# Fitting a minibinder to a histidine phosphatase

This site posed two chemical problems at once: a pocket lined with arginines and histidines, and an adjoining loop that mixed hydrophobic side chains with serines and exposed backbone. The target was a histidine phosphatase family protein from a Flavobacteriales bacterium, and the binder was a 63-residue helical miniprotein.

Target sequence: MYVNFIWFGMPYFYILWIGAFKLTLMKKILFSRHAKSSWLDSSLSDHDRPLNTRGIKSAQLLSKSMHDEFDKVQEVYVSSAKRAQETALELKLDIAKMSTHKKLYTFSCTELEHFIYSIQSDAQYIQLIGHNPAFTDFVNNHSNIRIDNVPTCGMVVLQWDNANDWSDVQCEQARLLLFDVPKRQV

Starting binder: VPFDDDDGDYTDAEIAAMREIAERALERLRSGGPSSELIQFVVALLRRVSGEPVTPDDVLARL

Structure prediction before any mutation:
């Protein structure tokens, strides 16, 4: 809303404040499920399983096709799981934007919600690299469009048009802007 | 407890390798004392190779 009063010295301050408020009303998340992981070594914990060969290839293809979208992301939050860490590296994301979070090693939508709502950052567009079913359930619980599944290397963008803080996203339904999955691999 | 895999698109070669690894992991459970990490690994692997809702009790019953 534009409040229109003309007073020499004051109206530009009020207009600027309203403009700044609208510029902070938006939050966007790029959900990136880790690439396909290996089951070849039974001595590893689930947390420590690496990518398999197809997973590496899929992430490398996405590093090229999604490059422009990755450049728009301001901060990247990565699950501590080996497969998520390796996905981030194979996507060739900017290391300076990345941080590792044990709390993103979760399969629970509720735990993922708590992580997202607790983010203390001015960033408007962040990327999360994490896990199912937490990602699929979050998308289906919070967006205007339902999807069947976020596959490995699946990419979903959700936007909240009126969120000022990350905690505000719990009060508004998101718009699904992108759902991109890797092409079939042989 | 939910688990992190609902992809069903493994190749036949991948399924065969995963089945062999599951068999060896079961052998290790039979010969060594139970390990909750190894049981969880076998559960997760058997779910993927069979497409069935395998539980830890199903794995324990095979020991």
């Amino acid at each position: 809303m534009y409040v229109n009063f003309i007073w020499f010295g004051m109206p530009y301050f009020y207009i600027l404040w309203i403009g700044a408020f609208k510029l902070t009303l938006m939050k966007k998340i790029l959900f990136s499920r880790h690439a396909k992981s290996s089951w070849l070594d039974s001595s590893l914990s689930d947390h420590d399983r690496p990518l398999n060969t197809r997973g590496i290839k899929s992430a490398q293809l996405l590093s090229k096709s999604m490059h422009d979208e990755f450049d728009k992301v301001q901060e990247v939050y990565v699950s501590s799981a080996k497969r998520a860490q390796e996905t981030a590296l194979e996507l060739k994301l900017d290391i300076a934007k990345m941080s590792t979070h044990k709390k993103l090693y979760t399969f629970s939508c509720t735990e993922l919600e708590h992580f997202i709502y607790s983010i203390q950052s001015d960033a408007q567009y962040i990327q999360l690299i994490g896990h199912n079913p937490a990602f699929t359930d979050f998308v289906n619980n919070h967006s205007n469009i339902r999807i069947d599944n976020v596959p490995t290397c699946g990419m979903v963008v959700l936007q909240w048009d009126n969120a000022n803080d990350w905690s505000d996203v719990q009060c508004e339904q998101a718009r699904l802007l992108l759902f991109d999955v890797p092409k079939r691999q042989v | 407890v939910p688990f992190d895999d609902d992809d069903g698109d493994y190749t036949d070669a991948e399924i065969a390798a995963m089945r062999e690894i599951a068999e060896r992991a079961l052998e290790r459970l039979r010969s060594g004392g139970p390990s909750s990490e190894l049981i969880q690994f076998v559960v997760a692997l058997l779910r993927r190779v069979s497409g069935e809702p395998v539980t830890p009790d199903d794995v324990l019953a095979r020991l």

All structures and binding outcomes described here were computed rather than measured. Each mutant was built on the best design so far, called the reference, and compared with it.

Initially, the binder's acidic N-terminal loop faced target Arg33, Lys36 and Arg83, while its first two helices lay against the target loop around Trp39.

## The helices

F41W entered together with E14F, and predicted binding deteriorated. Binder Glu14, in the first helix, had formed a salt bridge with target Arg54, and binder Phe41, in the second, had rested against target Trp39, Asp41 and Ser42. Lost charge or added bulk may have hurt, but the mutant could not be placed reliably.

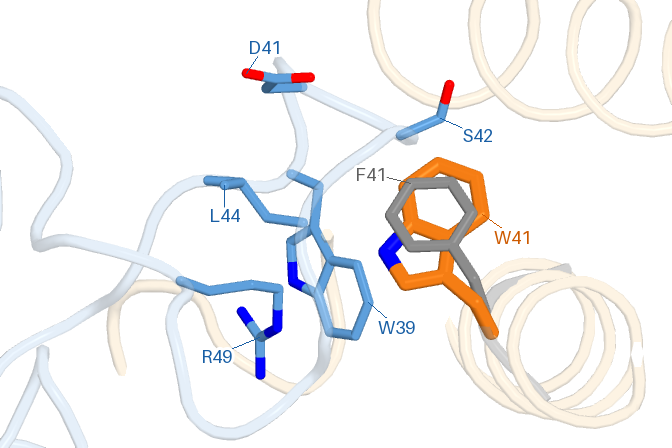
F41W is overlaid on the reference pose near target Trp39, Asp41 and Ser42, with the old side chain gray, the new one orange and target residues blue. Dashes in these pictures mark polar contacts in a single prediction; the text follows the consensus of the predictions, so the two can differ.

Against the target, F3L+F41L made for a worse predicted binder. In the binder's loop, Phe3 had only grazed target Phe107, Asn132 and Pro133. Leucine at binder position 41 might have covered target Trp39 less well than a ring, though no dependable pose emerged to show it.

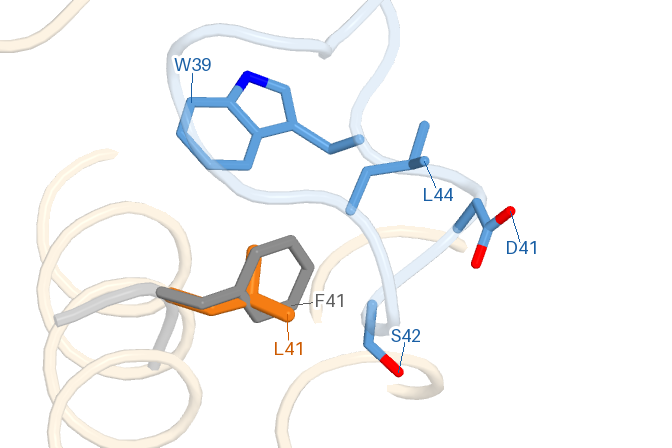
F41L is overlaid on the reference pose beside target Trp39, Asp41, Ser42 and Leu44.

Modelling E23R+A61E suggested poorer binding. Neither binder position, in the first and third helices respectively, had touched the target steadily, so contacts did not explain the result. The pose became uncertain even here, perhaps because the starting complex was only marginally settled.

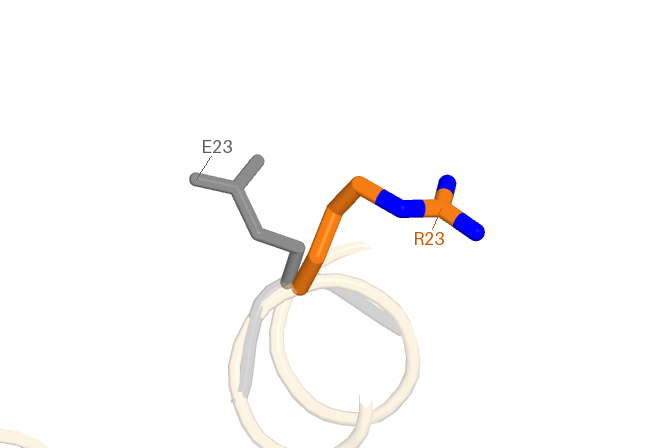
E23R is overlaid on the reference pose, with no target residue near enough to draw.

## The pocket and its neighboring loop

With D4M+R28F, the complex was expected to be less stable. Binder Asp4 had formed salt bridges with target Arg33 and Arg83 and hydrogen bonds with target His34 and His131, while binder Arg28 had hydrogen-bonded to target Ser42. Hydrophobic replacements presumably could not supply these polar interactions, although the new arrangement remained unresolved.

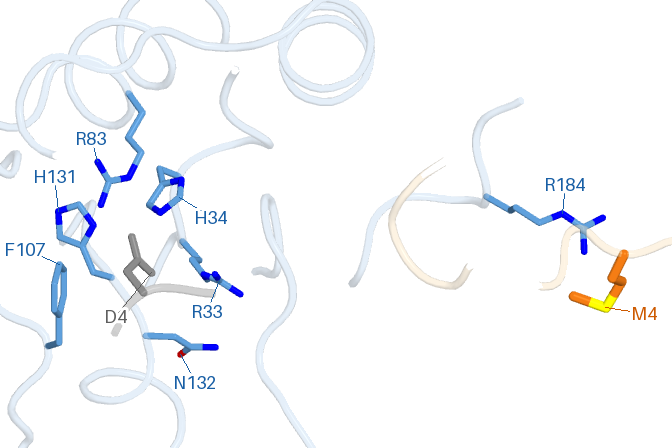
D4M is overlaid on the reference pose among target Arg33, His34, Arg83 and His131.

For R28Y+F41L, the computed consequence was a loss in complex formation. Both original binder residues had contacted target Ser42, so the pair may have loosened the hold on that loop. No trustworthy placement was found.

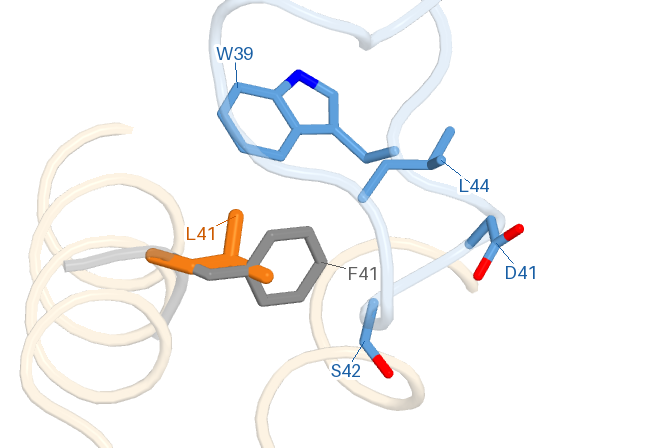
F41L is superimposed on the reference pose near target Trp39, Asp41 and Ser42.

When T11V+I21F was introduced, predicted binding declined. Binder Thr11 had leaned against target Arg54, and binder Ile21, in the first helix, against target Leu40. Without a reliable pose, removing a hydroxyl could not be judged separately from adding a ring.

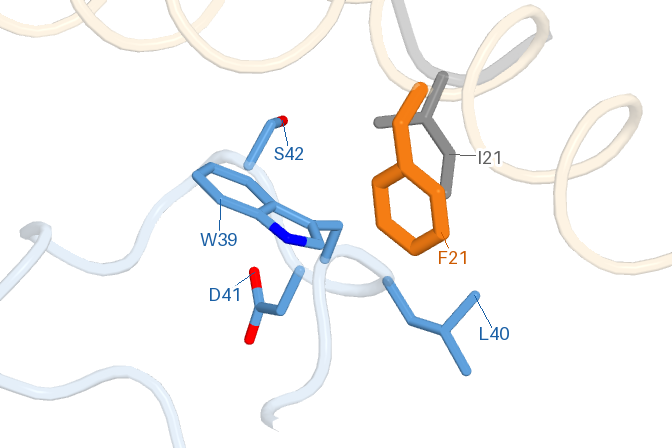
I21F is overlaid on the reference pose beside target Trp39, Leu40, Asp41 and Ser42.

D6E+F41L also made for a worse modelled binder. Binder Asp6 had paired with target Arg33, and glutamate kept that charge on a longer arm, but its contacts were uncertain. Every mutant containing F41L had fared poorly, casting suspicion on that mutation without isolating it. The starting design remained the reference.

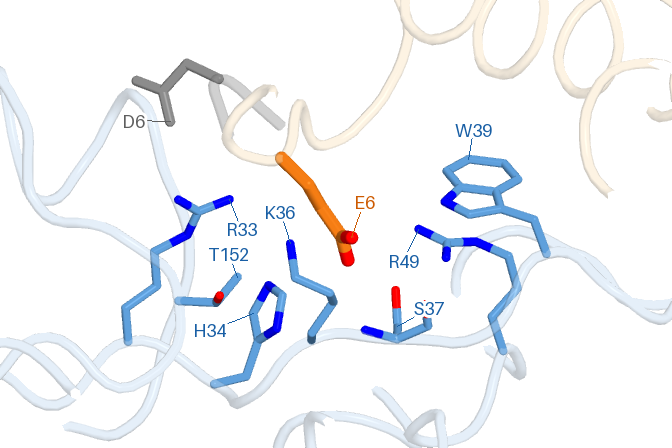
D6E is overlaid on the reference pose near target Arg33, Lys36 and Trp39.

Evaluating D6L+I21H suggested far better binding, and this mutant became the reference. Binder position 6 exchanged its salt bridge to target Arg33 for hydrophobic contact with target Trp39. Binder position 21 left target Leu40, and the new histidine lay against target Trp39 and Ser42 while hydrogen-bonding to the backbone of Trp39 and Asp41. A polar ring plausibly suited this loop because it could cover surface and satisfy backbone groups together.

The binder also shifted. Its Phe3 settled against target Phe107 and its Asp5 engaged target His34 and Ser37, while its Arg28 and Phe41 released target Ser42 and its Ala44 left target Trp39. Neither mutation could be credited alone.

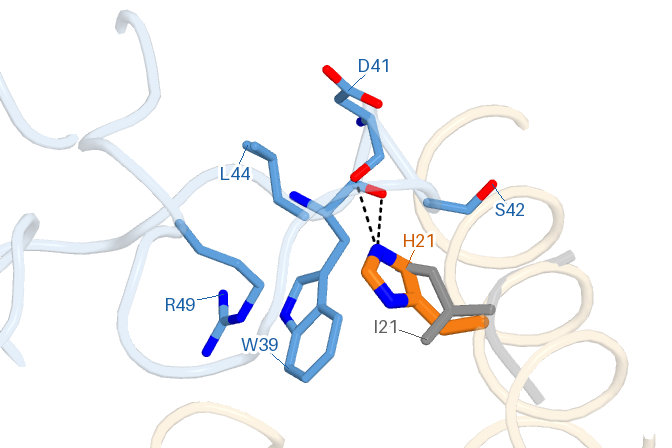
I21H is shown near target Trp39, Asp41 and Ser42, with the old binder laid onto the new pose.

## The acidic stretch and the first helix

Once the binder acquired D4W+D7S, the complex was predicted to be far less stable. Binder Trp4 lay against target Asp46 and Phe107, without the aspartate's bonds to the pocket's arginines and histidines. Binder Asp7 had bonded with target Arg33, Lys36 and Asn149, whereas serine merely brushed Arg33 and Asn149. Although binder Asp5 picked up a salt bridge to target Arg33, it lost its bonds to target Ser37 and Trp39. Bulk apparently could not replace well-placed negative charge.

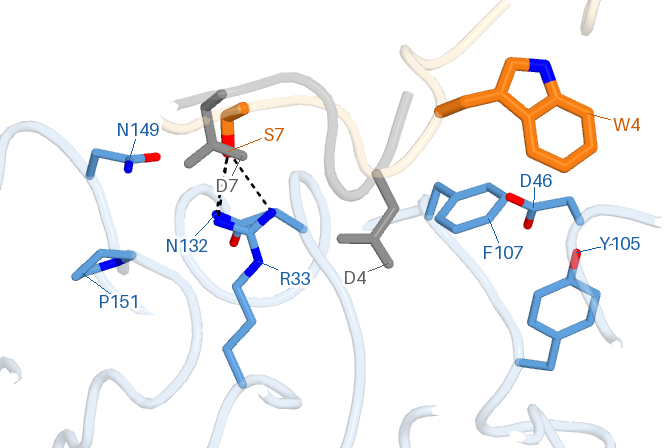
D4W+D7S is shown with target Arg33, Asp46, Phe107 and Asn149.

A13E+H21W brought a computed gain in complex formation and was carried forward. Binder Trp21 gave up histidine's hydrogen bonds but made one to the backbone of target Leu44. It kept contact with target Trp39 and Ser42 and extended to Ser45, Asp46 and Arg49. Binder position 13 went from skimming target Leu40 to having no steady partner, making the larger ring the likelier contributor. Unlike the phenylalanine tried earlier in a different background, tryptophan offered a hydrogen-bond donor along with its aromatic surface.

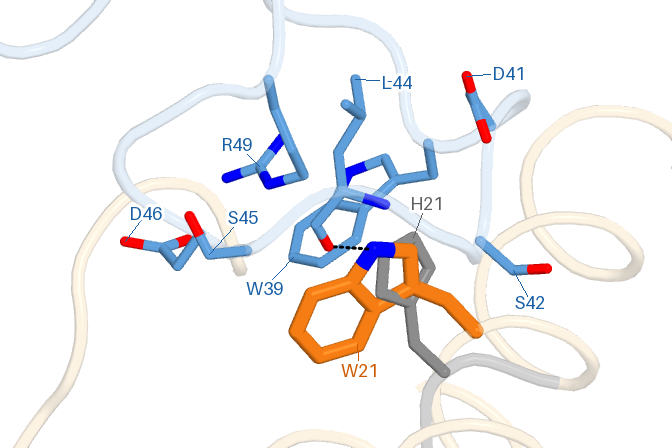
H21W is shown among target Trp39, Ser42, Leu44, Asp46 and Arg49.

With L6I+E20D, predicted binding fell below that of the new reference. Binder residue 6 still met target Trp39, and binder residue 20 still only grazed target Ser42, so the contacts offered no explanation. Isoleucine's different branching or aspartate's lower helix propensity may have mattered.

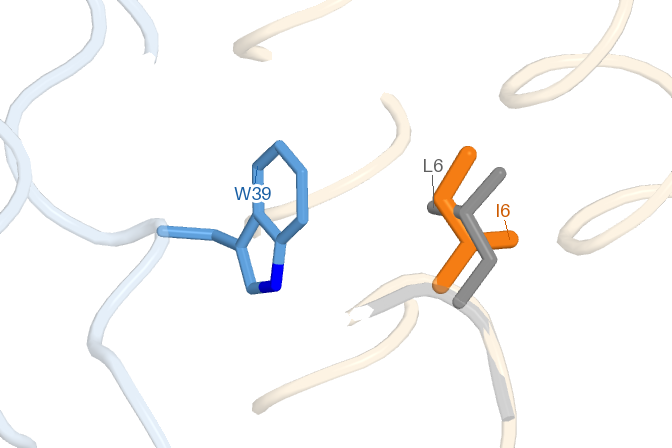
L6I is shown beside target Trp39.

T11D+A17G made for a better predicted binder, which became the reference. Binder position 11, previously without a steady partner, now came faintly within reach of target Arg54. Binder Ala17 had pressed against target Trp39 and Leu40, whereas glycine hardly met Trp39. Elsewhere, binder Glu14 traded its salt bridge with target Arg54 for contact with target Ser38 and a hydrogen bond to the Trp39 backbone. Binder Arg24 reached target Ser43, and binder Asp5 lost a salt bridge to target Arg49. Removing a methyl group may have let the helix settle differently, though the added charge could also have helped.

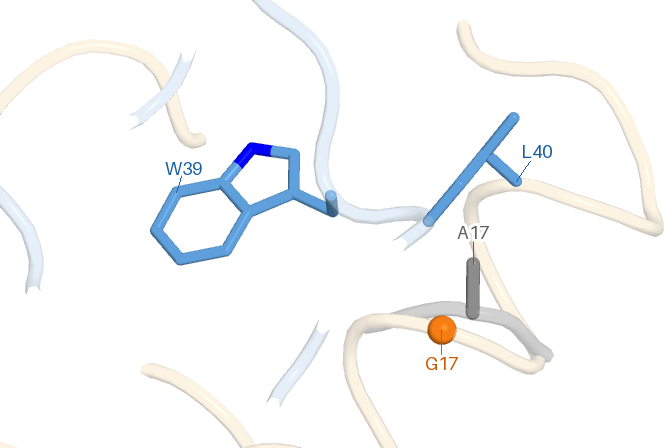
A17G is shown beside target Trp39 and Leu40.

## Around target Trp39 and Phe107

Modelling F3P+D5L suggested far poorer binding. Binder Pro3 preserved contact with target Phe107 and added Asn132. Binder Asp5 had touched target His34 and hydrogen-bonded to Ser37 and Trp39, but leucine simply rested against Trp39. The unmutated binder Asp4 also lost its hydrogen bond to target His131 and its close fit against both pocket histidines, suggesting that its neighbors helped position it.

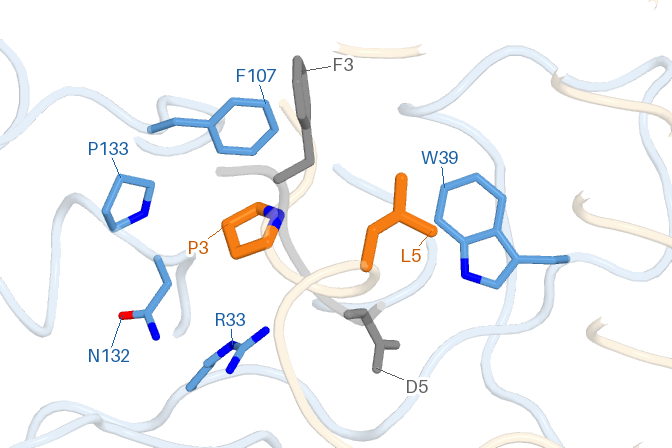
F3P+D5L is shown near target Trp39, Phe107 and Asn132, with the old binder laid onto the new pose.

With F3L+E14M, the complex was expected to be less stable. Binder Leu3 scarcely reached target Phe107, where phenylalanine had made steady contact. Binder Met14 lay along target Ser38, Trp39, Leu40 and Asn52 but lacked glutamate's hydrogen bonds to Trp39 and Asn52. Binder Asp9 also released target Lys36, and binder Phe41 left target Trp39. Either the missing ring or the missing polar bonds could have been responsible.

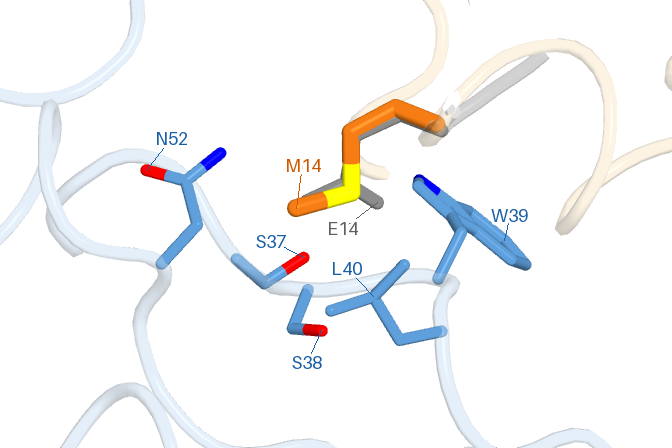
E14M is shown with target Ser38, Trp39, Leu40 and Asn52.

For E20Y+W21S, the computed consequence was a large loss in complex formation. Binder position 20 gave up only a faint contact with target Ser42. Binder Ser21 hydrogen-bonded to the backbone of target Trp39, as tryptophan had in the reference, but broad coverage of the loop shrank to contact with target Leu40. The binder's N-terminal loop also rearranged, its Phe3 moving from target Phe107 to Trp39 and Asp46, and its Asp4 losing target Asn132. A hydrogen bond without the ring seemed insufficient.

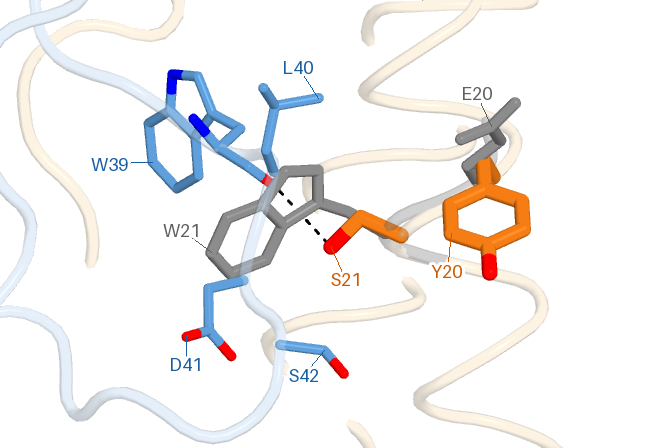
E20Y+W21S is shown near target Trp39, Leu40 and Ser42, with the old binder laid onto the new pose.

## The whole interface

The best design carried D6L+T11D+A13E+A17G+I21W. It was predicted to bind far better than the start, with a confidently modelled interface.

Final binder: VPFDDLDGDYDDEEIAGMREWAERALERLRSGGPSSELIQFVVALLRRVSGEPVTPDDVLARL

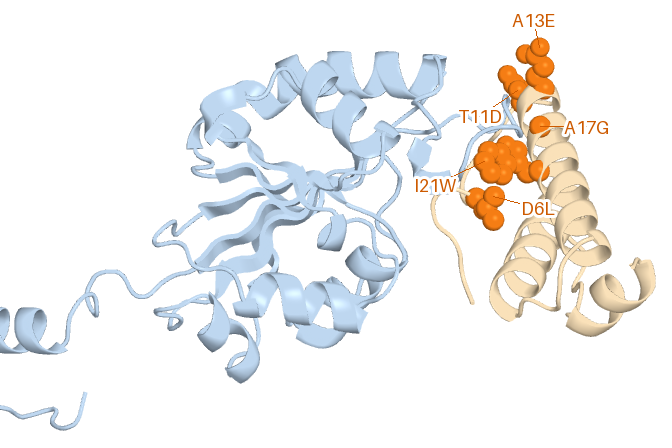
The final complex is shown with the target pale blue, the binder pale orange and the side chains that differ from the start as orange spheres.

The predictions favored an acidic binder loop at the pocket: Asp4 between target Arg33, Arg83, His34 and His131, Asp5 bonded to target Ser37, and Asp7 paired with target Arg33. Among these charges they favored aromatic Phe3 against target Phe107 and hydrophobic Leu6 against target Trp39, which binder Tyr10, Met18, Phe41 and Leu45 also surrounded. On the binder's first helix, they preferred a large ring capable of hydrogen bonding at position 21, a hydrogen-bonding glutamate at 14, and glycine at 17 in company with nearby Asp11.

Because mutations came in pairs, these individual preferences remained inferences. The predictions argued most strongly against putting hydrophobic side chains in place of binder Asp4 or Asp5, and against shrinking binder Trp21 to a small residue.